# Mutating a nanobody against a phage protein from Bacillota

The site on this phage protein from Bacillota combines helical surface with loops, and nonpolar side chains with polar groups. A binder has to cover the nonpolar surface without leaving buried polar atoms short of hydrogen-bond partners. Each effect reported here rests on how a computed structure is rated, and nothing is measured.

Target sequence: MEIQVDKTLNMVDKIVNNITVDLNDEMQRQILAGYIFGVLNGLAYEESVSALDVKAIMIRIAIEKLNYETKAATELVDFLIESTKKEFHPTMNAIIHRGISAYYLYLEEKYADIRTDFTDIITVIKSS

Starting nanobody: QVQLQESGGGLVQAGGSLRLSCAASGSISSNYSMGWYRQAPGKQRELVAVIDGRFTVYADSVKGRFTISRDNAKNTVYLQMDSLRPEDTAVYYCNAQKLFSPDDNYWGQGTQVTVSS

Residues are numbered sequentially along each chain, without an antibody numbering scheme. Mutations are always in the nanobody, and each design is compared with the working design, the best up to that point.

At the start, nanobody CDR2 lies over target P90, T91, A94 and V124, while CDR3 reaches the surface around target Q30, F79, H89 and M92. The framework meets the target loop at K86 and E87.

## 1. F55H

F55H scores below the starting design. In CDR2, F55 rests against target T91, A94 and V124, but the histidine variant cannot be placed reliably on the target. A more polar ring probably suits this largely nonpolar patch less well. The starting design is kept.

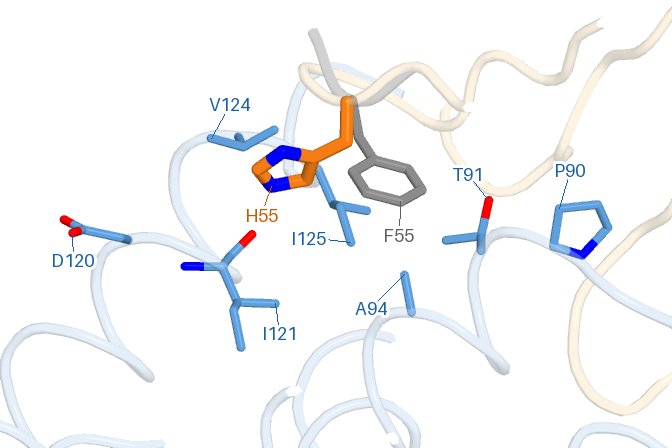
F55H is overlaid on the earlier pose near target T91, A94 and V124, with the old side chain gray, the new one orange and target residues blue. Dashes in these pictures mark polar contacts in a single prediction; some don't hold up in repeat predictions, and the text doesn't count them.

## 2. F55L/L99Y

F55L/L99Y is expected to be a much stronger binder and becomes the working design. L55 keeps the contact with target T91 and exchanges A94 and V124 for I125. In CDR3, Y99 keeps target T91, trades Q30 and M92 for M27, and lies against H89 without the backbone hydrogen bond that leucine makes there.

Nanobody Y58 gains a backbone hydrogen bond to target K86, while K98 loses one to target H89. Leucine is a plausible match for the aliphatic I125, but neither mutation can be credited separately.

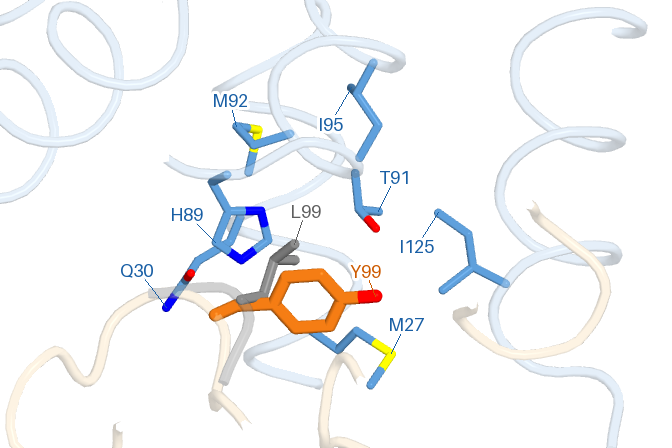
L99Y is shown with target M27, Q30, H89, T91 and M92.

## 3. N31R/Y99F

N31R/Y99F scores about level with the working design and is not carried forward. In CDR1, R31 touches target M27 just as asparagine does. Without the hydroxyl, F99 adds target Q30, I31, M92 and I95 to the tyrosine's contacts. Nanobody K98 regains its bond to target H89, while F100 loses side-chain contact with target Q30. The broader contact brings no net gain, and the structure does not show why.

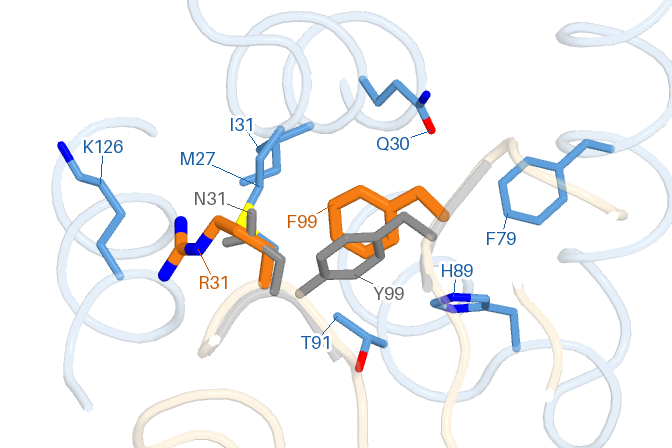
N31R/Y99F is shown with target M27, Q30, I31, H89 and T91.

## 4. N31I

N31I is predicted to destabilize the complex. Nanobody N31 lies against target M27, whereas isoleucine finds no lasting partner, although Y99 picks up target M92. Since both asparagine and arginine reach the methionine, the β-branched shape of isoleucine may be the difficulty. The working design retains N31.

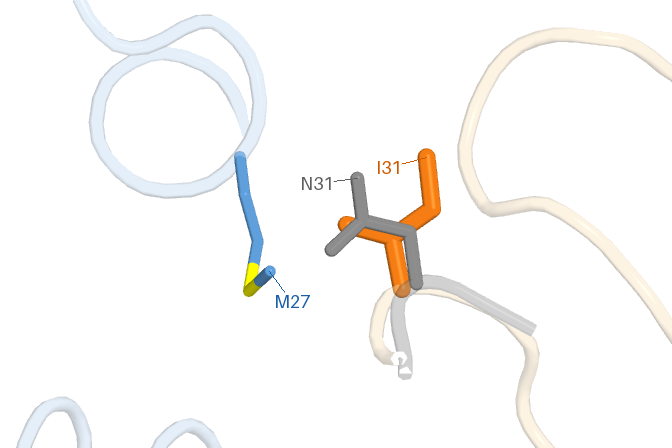
N31I is shown beside target M27.

## 5. D52L

D52L scores above the working design and replaces it. In CDR2, D52 hydrogen-bonds to target T91. Leucine gives up that bond but stays against the threonine and also reaches target I125. Nanobody Q97 gains a hydrogen bond to the backbone of target F88, and Y99 adds contact with target M92.

The likely explanation is that one hydrogen bond does not repay the cost of stripping water from a carboxylate. Leucine fills a similar space without that cost.

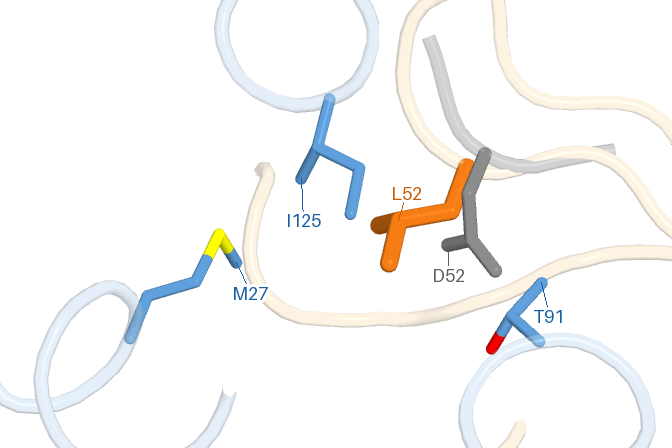
D52L is shown with target M27, T91 and I125.

## 6. R54V/Y99T

R54V/Y99T is expected to be a much weaker binder and is discarded. In the working design, R54 of CDR2 pairs its backbone with that of target V124, hydrogen-bonds to S127 and lies against both. Y99 contacts target Q30, H89, M92 and I95 and hydrogen-bonds to T91.

The variant has no dependable binding geometry. Shortening both side chains may loosen two anchors at once, but their separate effects are unknown.

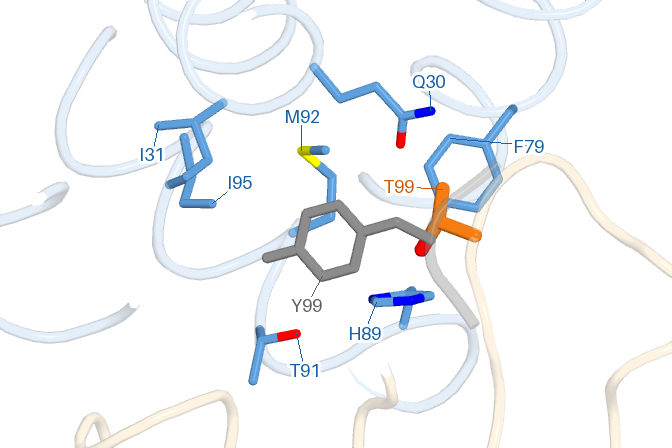
Y99T is overlaid on the earlier pose among target Q30, H89, T91, M92 and I95.

## 7. G53T/R54W

G53T/R54W scores far below the working design, which stays in place. Nanobody G53 only grazes target V124, I125 and S127, next to the hydrogen bonds made by R54. With both mutations, the prediction fails to settle on a convincing complex. Added bulk may crowd this close approach of the two backbones, though either residue could be responsible.

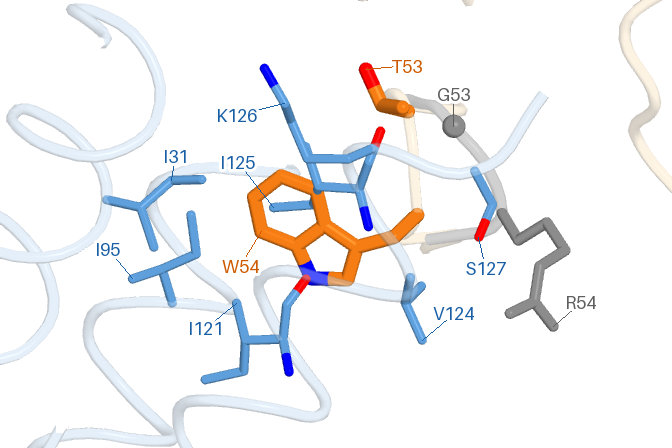
G53T/R54W is overlaid on the earlier pose near target V124, I125 and S127.

## 8. R54L/Q97V

R54L/Q97V is predicted to destabilize the complex greatly and is dropped. L54 preserves the backbone pairing with target V124 and the contacts with V124 and S127, but loses the hydrogen bond to S127. In CDR3, V97 rests against target H89 and cannot make glutamine's bond to the F88 backbone. Nanobody Y99 adds packing against target T91.

Each mutation removes a hydrogen bond, which suggests that nonpolar contact is a poor substitute in at least one of these places.

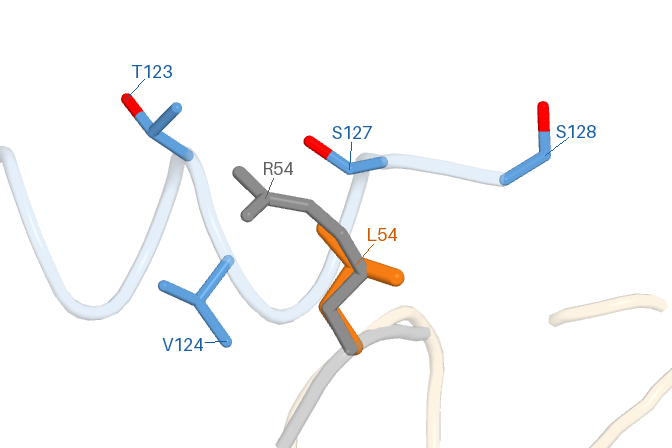
R54L is shown with target T123, V124, S127 and S128.

## 9. F100L

F100L is expected to be a weaker binder, so the working design keeps phenylalanine. In CDR3, F100 spans target Q30, E75, L76 and F79 and makes a backbone hydrogen bond to Q30. Leucine contacts only target Q30 and M92 and lacks that bond, while nanobody Y99 loses its own contact with M92. With these neighbors, the smaller residue appears to give up more than it recovers.

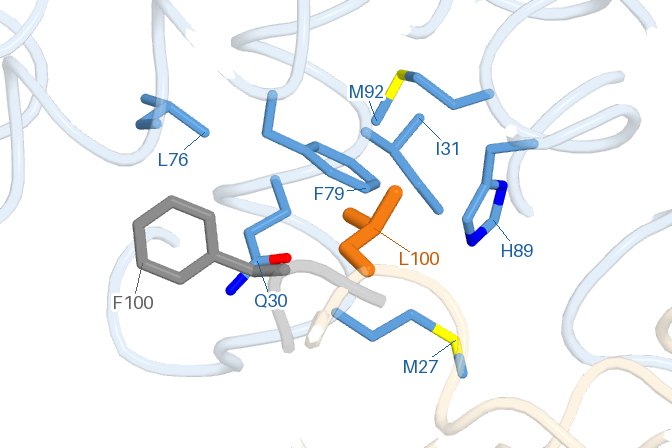
F100L is shown with target Q30, L76, F79 and M92.

## 10. G53T

G53T scores far below the working design and is rejected. Glycine makes only slight contact with target V124, I125 and S127, yet threonine leaves the nanobody without a well-defined position on the target. Glycine may be needed for lack of room, or for a backbone conformation that threonine disfavors. This mutation could account for design 7 by itself, so the effect of R54W remains unknown.

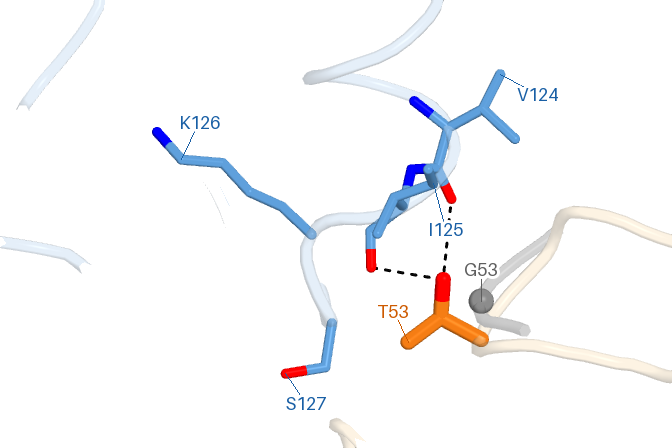
G53T is overlaid on the earlier pose beside target V124, I125 and S127.

## 11. Y99L

Y99L, a return to the starting residue, is predicted to stabilize the complex and is carried forward. Tyrosine's hydrogen bond to target T91 goes, but leucine nestles among target Q30, I31, T91, M92 and I95. Both L99 and K98 of the nanobody now make backbone hydrogen bonds to target H89, while Q97 loses its bond to target F88.

Leucine seems to fill this mostly nonpolar pocket while letting the CDR3 backbone approach H89. The result hints that F55L drives the gain in design 2, although position 52 has since changed.

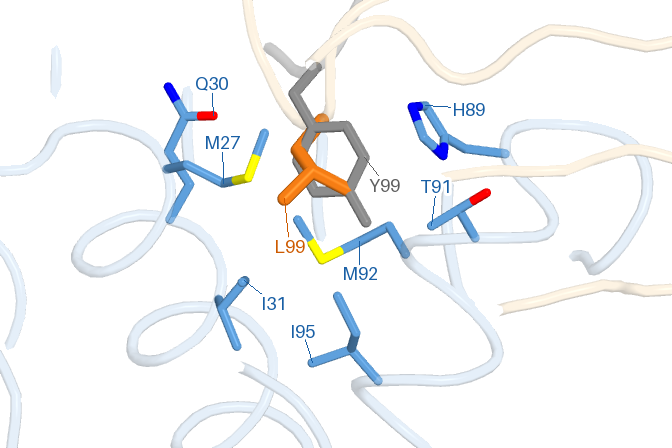
Y99L is shown with target Q30, I31, H89, T91, M92 and I95.

## 12. K98S/F100L

K98S/F100L scores above the working design and takes its place. S98 keeps the backbone hydrogen bond to target H89. L100 leaves target E75, L76 and F79 for E26 and M27, retaining both its contact and its backbone bond with Q30.

Nanobody L99 moves its backbone bond from target H89 to Q30, and its side chain exchanges Q30 for M27. Nanobody Q97 recovers its bond to target F88. The contrast with design 9 suggests that leucine at 100 depends on its neighbors, since positions 98 and 99 both differ here. K98S could also supply the gain itself.

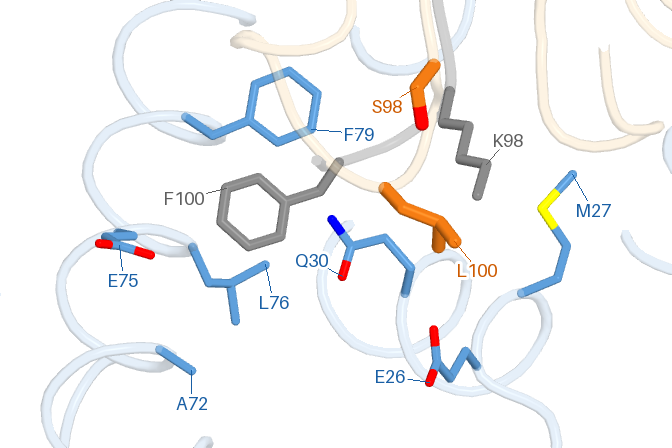
K98S/F100L is shown with target E26, M27, Q30, L76 and F79.

## 13. R54P/S98K

With R54P/S98K, a much weaker binder is expected, and the working design is unchanged. The nanobody shifts on the target. P54 lies against target R98, D120, I121 and V124, without arginine's hydrogen bonds to V124 and S127. Nanobody K98 touches target M27 and lacks serine's bond to H89.

Framework residues Y37 and L47 lose their bonds to target E87, and L55 moves from target I125 to A94. Nanobody S30 and N31 newly reach target V124 and I125, respectively, apparently without compensating. Proline has no backbone NH and could disrupt the pairing with V124, but its effect is not isolated.

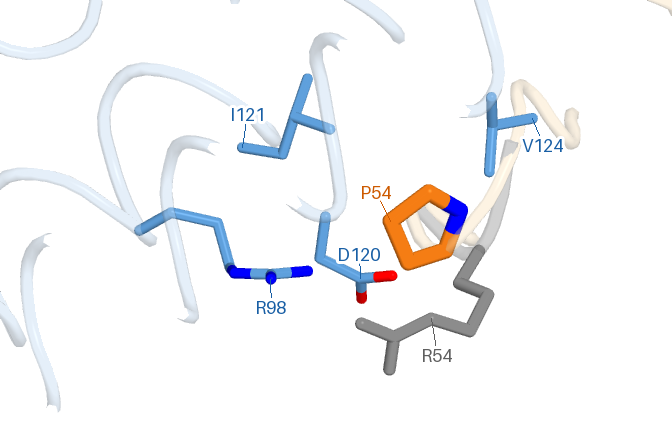
R54P is shown with target R98, D120, I121 and V124, with the earlier nanobody overlaid on the new pose.

## 14. L55Y

L55Y leaves the predicted stability essentially unchanged, and leucine stays. L55 contacts target I125, whereas tyrosine also covers A94 and V124 and hydrogen-bonds to target R98. The position evidently has room for a ring. The extra bond may add little because it replaces bonds to water.

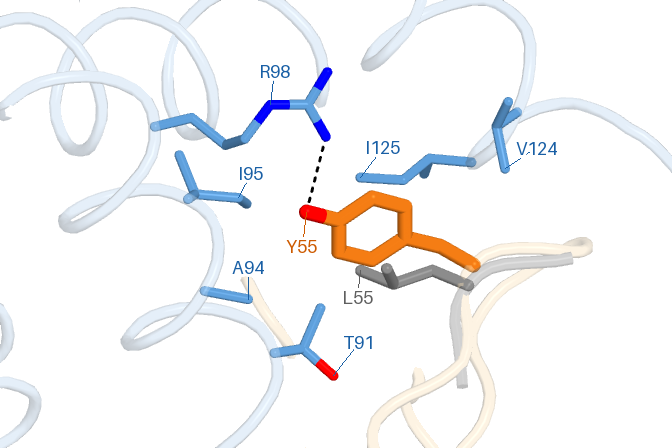
L55Y is shown with target A94, R98, V124 and I125.

## 15. L52V/P102L

L52V/P102L scores below the working design and is not adopted. V52 keeps target T91 and I125 but no longer reaches M27. In CDR3, L102 meets target F79 and F88, as proline does. Nanobody L99 gains target T91 and loses I95. Valine's shorter reach or the loss of proline's rigidity could explain the decline.

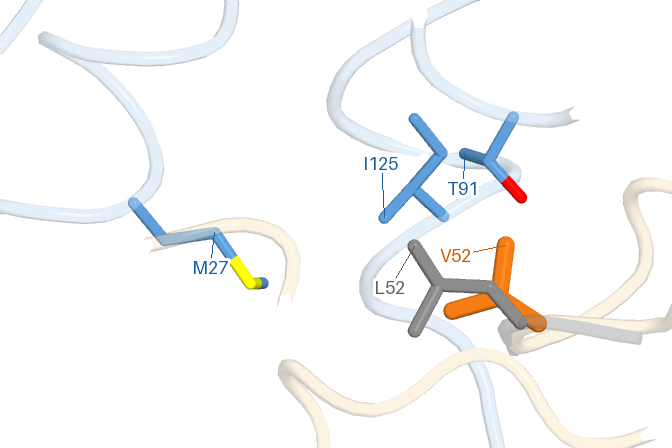
L52V is shown with target M27, T91 and I125.

## The final design and the target's preferences

Design 12 is the best overall, carrying D52L/F55L/K98S/F100L relative to the start. It is expected to be a much stronger binder than the starting nanobody, and its interface is predicted with confidence.

Final nanobody: QVQLQESGGGLVQAGGSLRLSCAASGSISSNYSMGWYRQAPGKQRELVAVILGRLTVYADSVKGRFTISRDNAKNTVYLQMDSLRPEDTAVYYCNAQSLLSPDDNYWGQGTQVTVSS

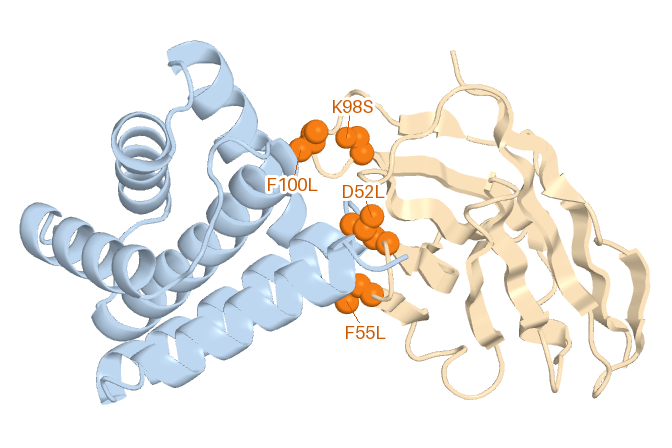
The final complex shows the target in pale blue, the nanobody in pale orange and the side chains that differ from the start as orange spheres.

The predictions favor nonpolar side chains over the target's helices. Nanobody L52 covers target M27, T91 and I125, and L99 sits among target M27, I31, M92 and I95. Position 55, beside target I125, accepts leucine or tyrosine. Leucine at 100 is favored in the company of S98 and L99, while phenylalanine does better beside K98 and Y99.

Hydrogen bonds, mostly involving backbone atoms, surround this core. Nanobody R54 binds target V124 and S127 in the model, while Y37, L47, Y58, Q97 and S98 engage the target loop from K86 to H89. The backbones of L99 and L100 bond to target Q30. These positions are best kept along with nanobody G53, P102 against target F79 and F88, and V50 and V57 against target P90, although several are never varied alone or at all.

The predictions disfavor threonine at nanobody position 53, aspartate at 52, histidine at 55 and isoleucine at 31. They also argue for caution at R54, since every design that replaces it fares far worse, though always alongside a second mutation.